The target is a bacterial polymerase beta nucleotidyltransferase domain-containing protein.

Target sequence: MKADEVISRVADLCREHGAKKVILYGSRAKGTAGERSDIDIAVSGGADFDELLEKVEELPTLYSVDLLNMDTCRNDLLMEDIKQYGREI

Starting nanobody, numbered sequentially along its chain: EVQLVESGGGVVQPGRSLRLSCAASGFTLRGYFMHWVRQAPGKGLEWIGWILSREYIDYNPSLKSLVTISRDDSTNTLYLQMNSLRAEDTAIYYCARGTGPPDIDEFDYWGKGTLVTVSS

Computed backbone of the complex, before any changes:
Amino acid sequence: MKADEVISRVADLCREHGAKKVILYGSRAKGTAGERSDIDIAVSGGADFDELLEKVEELPTLYSVDLLNMDTCRNDLLMEDIKQYGREI
Amino acid sequence: EVQLVESGGGVVQPGRSLRLSCAASGFTLRGYFMHWVRQAPGKGLEWIGWILSREYIDYNPSLKSLVTISRDDSTNTLYLQMNSLRAEDTAIYYCARGTGPPDIDEFDYWGKGTLVTVSS
Repeated sequence: MKADEVISRVADLCREHGAKKVILYGSRAKGTAGERSDIDIAVSGGADFDELLEKVEELPTLYSVDLLNMDTCRNDLLMEDIKQYGREI
Repeated sequence: EVQLVESGGGVVQPGRSLRLSCAASGFTLRGYFMHWVRQAPGKGLEWIGWILSREYIDYNPSLKSLVTISRDDSTNTLYLQMNSLRAEDTAIYYCARGTGPPDIDEFDYWGKGTLVTVSS
């Protein structure tokens, strides 16, 4: 799967598991990503986060997919970065 | 159930390097802010750093040049590499799961700790 396909599939999984917002962040949202850069996705409104992590690990991809639960995240610098550069998907 | 088990501690000579491991079970490391914390004899807890991903890692500024945090997602294991060890690095080293900032009162799961003794 190409990166865009993986991003789309992860977003679908996030919504299937209760996420109300799904946001691409990190280097891919900022436009600085290389082809092999991590796929960083933040979610909010989902109570099923641990199950979502397990389902994302099952995806047949070589990309590293990192999920962040915005409902519990208290890192102010990262949350501001997401607010400024994140792309809702 | 969530468990964190540290290992790799022991007695080492000053100037040597040591890598500690933290094996996680009952949850996936890559979704959480994972922290290393240490406690020297008779002292309070000292935060070492956290990792969320390869792109998002932070360290205690006073320790940054001496330590490296990493993880292996295929084995669900967190690592702490320590270099140029000194007697003042003697401590019990803990891994813990948190929400981002080094707010020790908000870590929800802790390992049992592994003792590192730097003996001259």

All structures and outcomes here are computed predictions, with no binding measurements behind them.

## Step 1

What happens when the nanobody takes Y32→R, E55→I and P101→G?

It ranks worse than the starting design, which remains the template. Binder Y32 normally hydrogen-bonds to target D50, and P101 rests against target R74. Removing E55 should ease repulsion from target D38 and D40, but any benefit appears outweighed. The variant cannot be placed reliably, so its contacts are unknown.

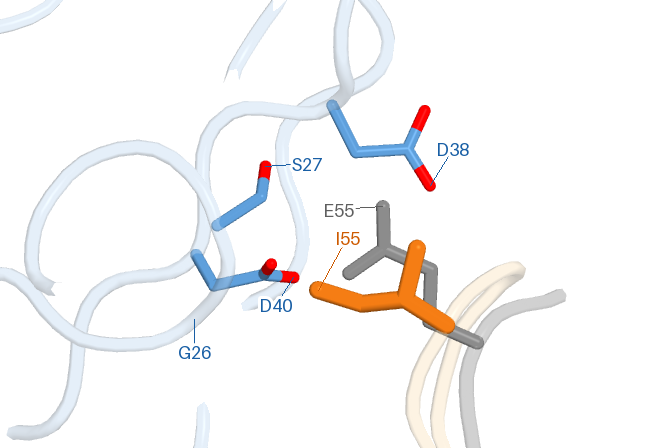
E55→I near target D38 and D40, with the old side chain gray, the new one orange and target residues blue. Each close-up shows one of several predicted models, with close polar atoms joined by dashes; the text follows the consensus of the predictions, so the two can differ.

## Step 2

How do G31→M and P101→Q fare?

Predicted affinity is lower, and the binding geometry is uncertain. Binder G31 grazes target F49, L53 and L67. Methionine suits such hydrophobic neighbors chemically, but it may lack room, or glutamine may disturb the contact with target R74.

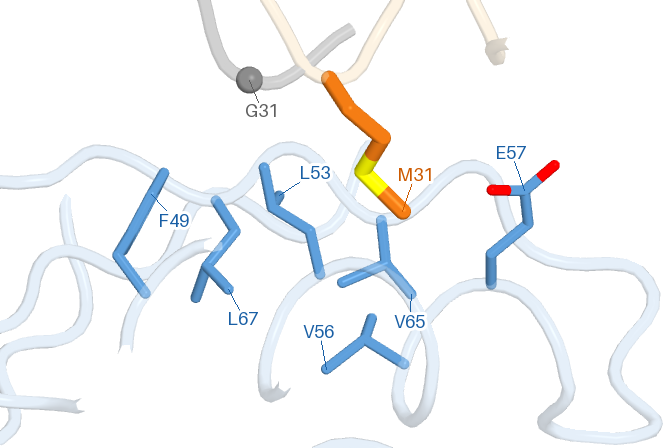
G31→M beside target F49, L53 and L67.

## Step 3

What do L52→P and R54→L do in CDR2?

They bring a predicted loss, with no dependable model of the complex. Leucine cannot keep R54's salt bridge to target D38, and proline may distort the backbone where binder L52 meets target L68.

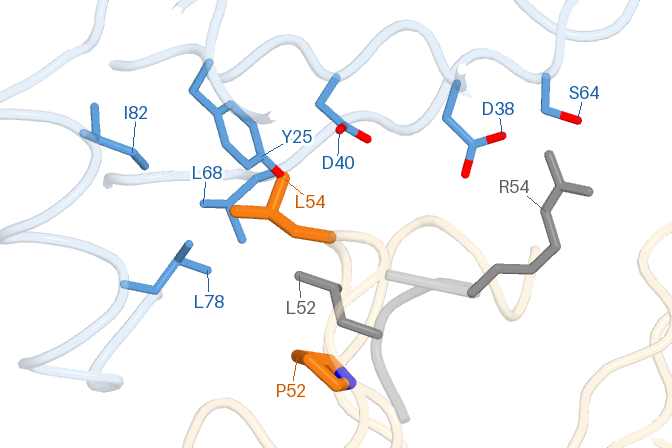
R54→L and L52→P on the earlier pose, with target D38 and L68.

## Step 4

Where do L52→I, R54→W and T99→L leave the design?

It is inferior by the score, and its placement is unresolved. Isoleucine keeps hydrophobic character near target L68, but tryptophan lacks the charge to pair with target D38. Binder T99 bonds to target R74 through the backbone, so leucine's effect is unclear.

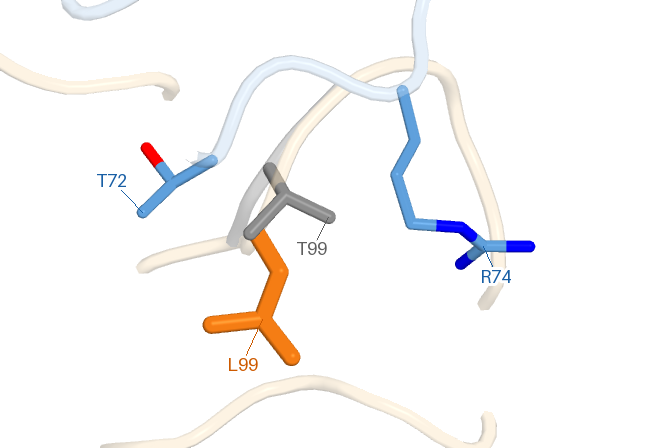
T99→L on the earlier pose, near target T72 and R74.

## Step 5

Do R30→E, R54→N and Y56→L help or hurt?

They are predicted to be damaging. No trustworthy pose emerges, but the binder gives up two positive charges near target D66 and D38, probably a poor match for this acidic surface. It also loses the ring lying against target Y25 and L78.

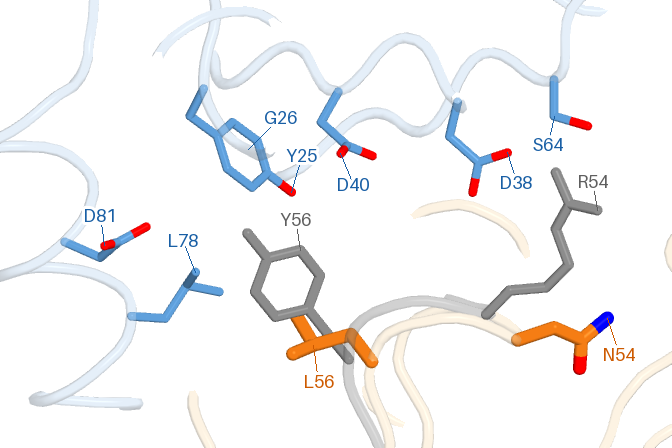
Y56→L and R54→N on the earlier pose, with target Y25, D38 and L78.

## Step 6

What follows from W50→R with P101→W?

The variant ranks worse and has no clear binding orientation. Binder W50 only brushes target N75, but may support its own neighboring loops. Tryptophan at 101 could also be too bulky beside target R74.

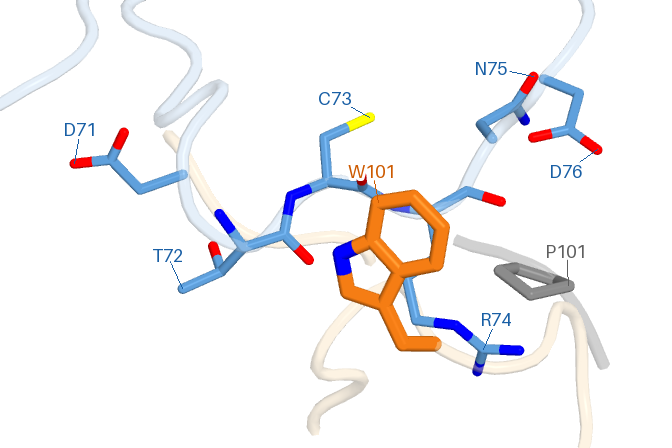
P101→W on the earlier pose, near target R74 and N75.

## Step 7

How do Y56→K and T99→N compare with the template?

They give a predicted gain, and both enter the template. Like tyrosine, K56 lies against target Y25 and L78, but its charged tip adds a salt bridge to target D40. N99 keeps the backbone hydrogen bond to target R74.

Elsewhere, binder R54 gains a hydrogen bond to the backbone of target R36, both R54 and E55 settle against target D38, and L52 loses its packing with target L68. The new salt bridge plausibly explains the gain, although neither change is tested alone.

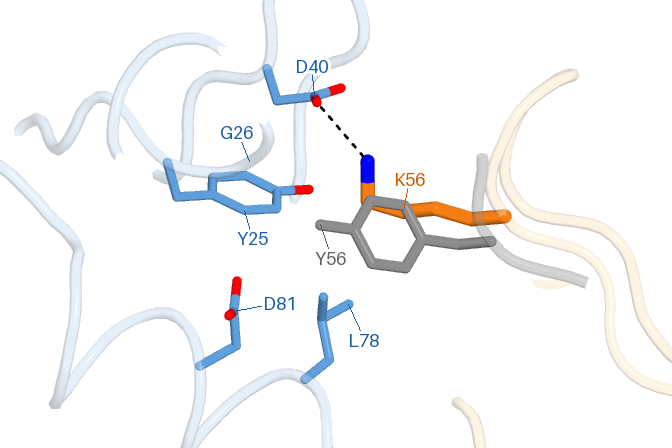
Y56→K among target Y25, D40 and L78.

## Step 8

What is the effect of T28→V, G31→F and S53→Y?

Predicted affinity is far lower, with no reliable fit to inspect. In the template, T28 touches target L53, G31 lies near target L67, and S53 meets target D66. Two aromatic rings replacing very small residues may crowd the interface.

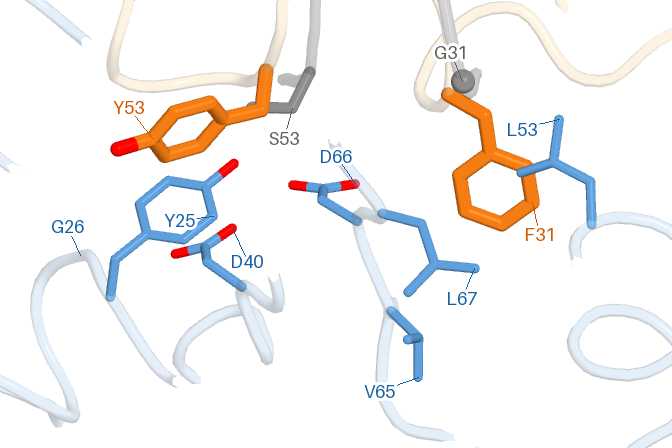
G31→F and S53→Y near target L53, D66 and L67.

## Step 9

How does the binder respond to T28→G, F33→Y and E55→D?

It ranks far worse and cannot be positioned with confidence. Binder F33 nestles against target L68, C73 and N75, where an added hydroxyl may fit poorly. Glycine removes the side chain touching target L53, while aspartate keeps a negative charge near target D38 and D40.

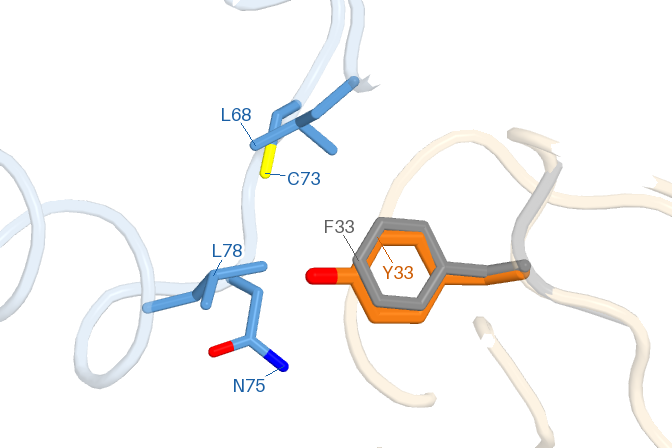
F33→Y on the earlier pose, with target L68, C73 and N75.

## Step 10

What comes of L29→I and D105→G?

They are predicted to be tolerated: the design ranks about the same, and neither is carried forward. Neither position holds a steady target contact before or after, which probably explains the result.

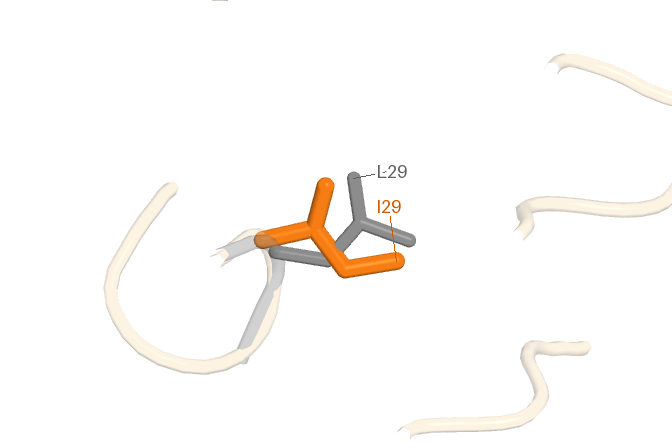
L29→I, with no target residue close enough to draw.

## Step 11

How do F33→Y and R54→K rank?

The pair is far inferior by the score, and its contacts are uncertain. Lysine keeps the charge but may not reproduce arginine's hold on both target D38 and the backbone of target R36. F33→Y also accompanies the loss in step 9, which casts suspicion on it without isolating it.

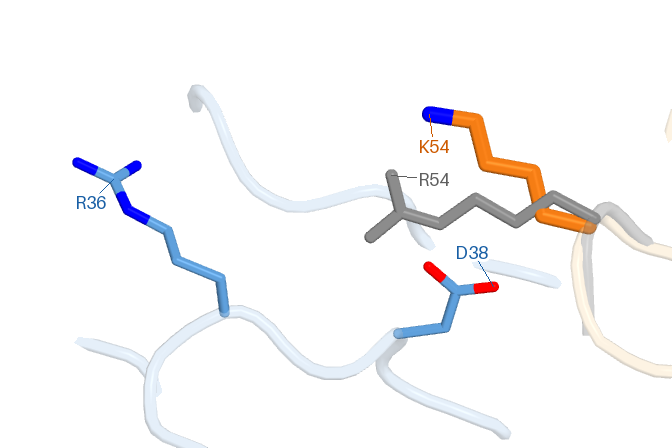
R54→K on the earlier pose, beside target R36 and D38.

## Step 12

Do E55→R, N99→D and G100→S raise or lower predicted affinity?

It is much lower, and no convincing complex is modelled. Arginine would seem to complement target D38, so charge there does not explain the result. The other changes may unsettle CDR3 where it runs along target R74 and N75.

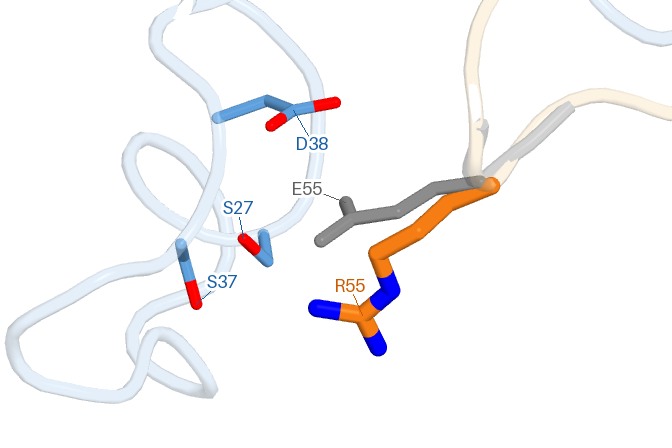
E55→R on the earlier pose, near target S37 and D38.

## Step 13

What happens with F33→D, K56→W and N99→L?

A large predicted loss follows, leaving the pose undetermined. Aspartate puts a charge where phenylalanine meets hydrophobic target L68, and tryptophan cannot form the salt bridge to target D40. Leucine could in principle keep the backbone bond to target R74.

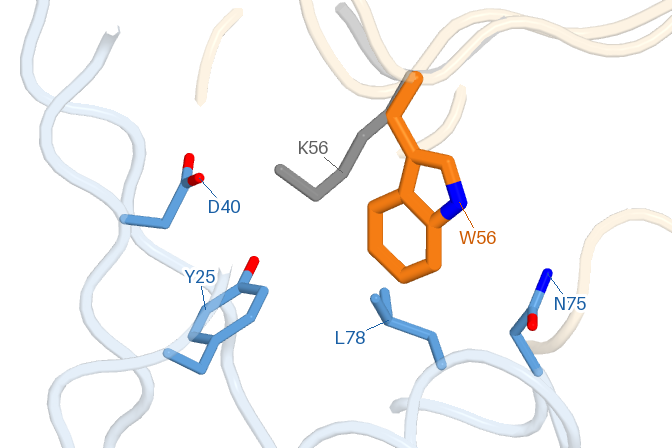
K56→W on the earlier pose, with target Y25, D40 and L78.

## Step 14

How do G31→K and F33→I fare in CDR1?

They are predicted to be severely damaging. Without a dependable structure the cause is tentative: lysine may be too large and polar beside target F49, L53 and L67, and isoleucine may not replace a flat ring against target L68 and C73.

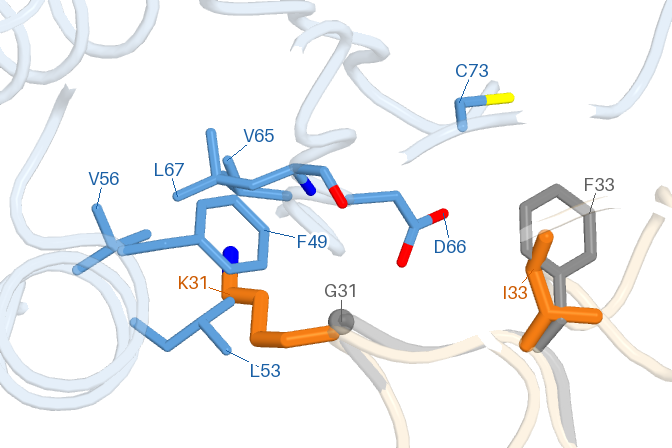
G31→K and F33→I on the earlier pose, near target F49, L53 and C73.

## Step 15

What do P101→S, D105→G and D108→Q do in CDR3?

The design ranks far better and becomes the template. S101 still leans on target R74, while binder positions 105 and 108 make no steady target contact before or after. Binder N99 now packs against target R74, and the G100 backbone gains a hydrogen bond to target N75, although T28 loosens from target L53.

Replacing proline may let the loop settle closer, and removing two negative charges may suit an acidic target. No single change can take the credit, though step 10 suggests that D105→G does little alone.

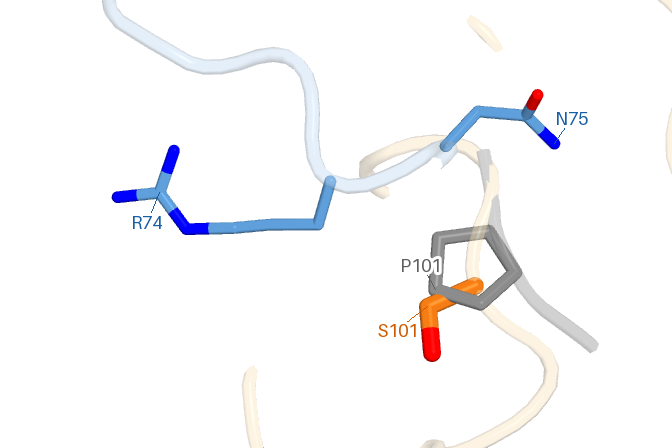
P101→S beside target R74 and N75.

## Step 16

Where do Y32→L, N99→H and S101→Y place the design?

It ranks far worse, with no credible binding arrangement. The template's Y32 lies against target F49 and L53 and hydrogen-bonds to target D50, a bond that leucine's side chain cannot make. Rings at 99 and 101 may also crowd target R74.

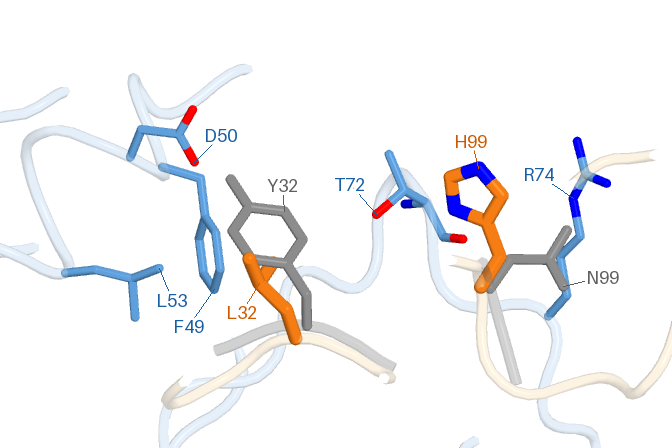
N99→H and Y32→L with target F49, D50, L53 and R74.

## Step 17

What results from R54→Y, E55→L and G100→E?

Predicted affinity is far lower, and the new contacts cannot be established. Leucine removes a like charge near target D38, but tyrosine forfeits the salt bridge to it. Glutamate may disrupt the backbone shape that lets binder G100 bond to target N75.

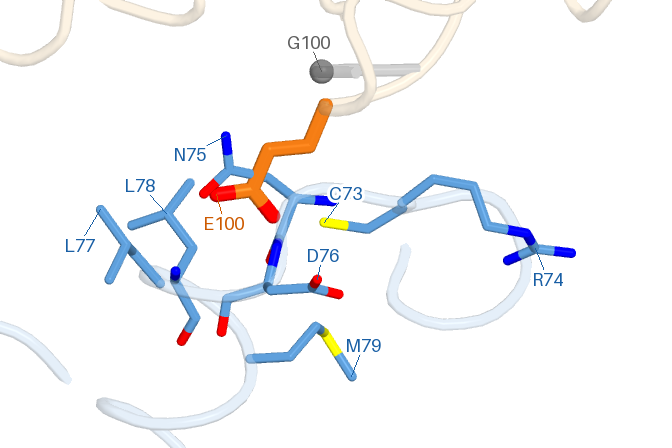
G100→E on the earlier pose, near target N75 and D76.

## Step 18

Do T28→N, Y32→W and G100→Q suit this surface?

They bring a large predicted loss and an uncertain pose. Binder T28 only skims target L53 and E57, so the others are likelier causes. Tryptophan lacks tyrosine's hydroxyl for target D50, and glutamine adds bulk beside target N75.

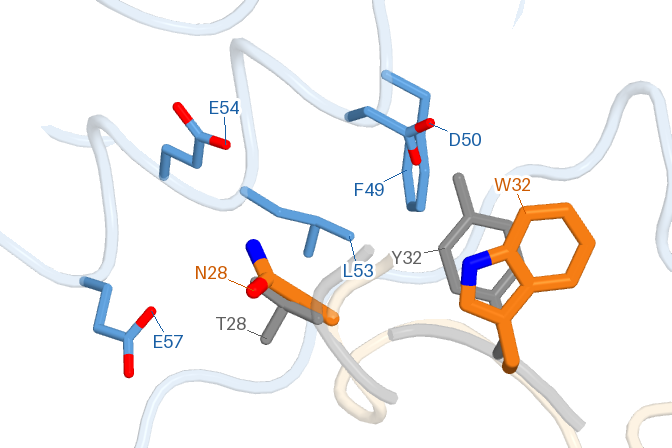
Y32→W and T28→N near target D50, L53 and E57.

## Step 19

How does the design fare with N99→G and S101→G?

It is inferior by the score, so the template stays. G99 makes backbone hydrogen bonds to target R74 and now N75, but loses its packing against R74, which G101 hardly reaches. Reduced packing and a more flexible loop may outweigh the added bond.

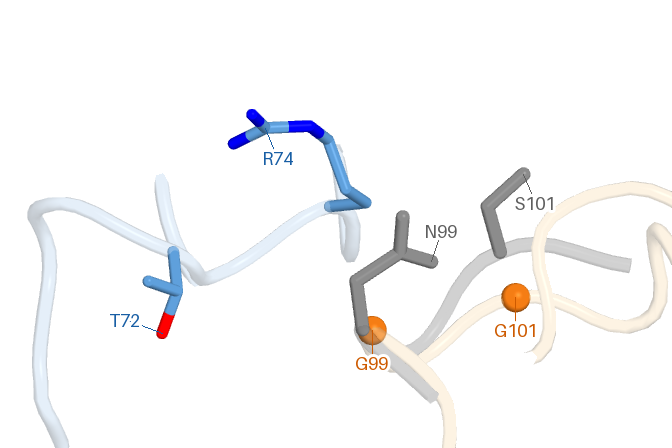
N99→G and S101→G beside target T72 and R74.

## What this target wants

The best design comes from step 15 and ranks far better than the start. It carries Y56→K, T99→N, P101→S, D105→G and D108→Q, and its interface is predicted with moderate confidence.

Final sequence: EVQLVESGGGVVQPGRSLRLSCAASGFTLRGYFMHWVRQAPGKGLEWIGWILSREKIDYNPSLKSLVTISRDDSTNTLYLQMNSLRAEDTAIYYCARGNGSPDIGEFQYWGKGTLVTVSS

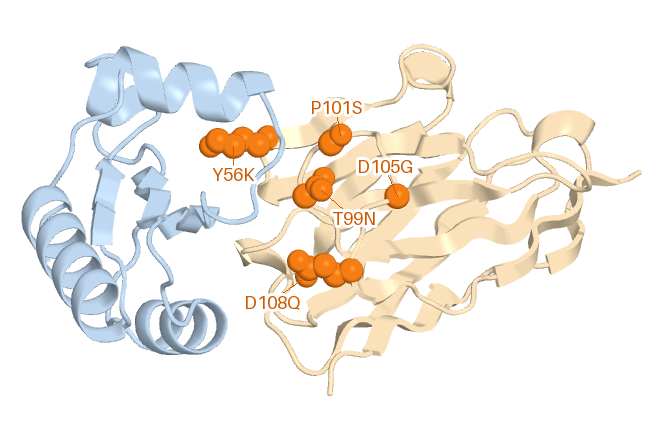
The final complex, with the target pale blue, the binder pale orange and side chains that differ from the start as orange spheres.

The predictions favor long, positive side chains facing the target's acids: binder R30, R54 and K56 pair with target D66, D38 and D40, respectively. R30 also hydrogen-bonds to target S64 and the V65 backbone, and K56 lies along target Y25 and L78. Aromatic rings cover the hydrophobic patches, with binder Y32 against target F49 and L53 while bonding to D50, and binder F33 against target L68, C73, N75 and L78. In CDR3, they favor compact N99, G100 and S101, which combine backbone bonds and packing along target R74 and N75.

The predictions disfavor designs that add bulk at binder positions 31, 53, 100 or 101, replace Y32, F33 or R54, or reduce both 99 and 101 to glycine. Less negative charge in CDR3 may help, but no variant replacing E55 ranks better, despite its closeness to target D38. Because every step combines changes, these preferences for individual positions remain inferences.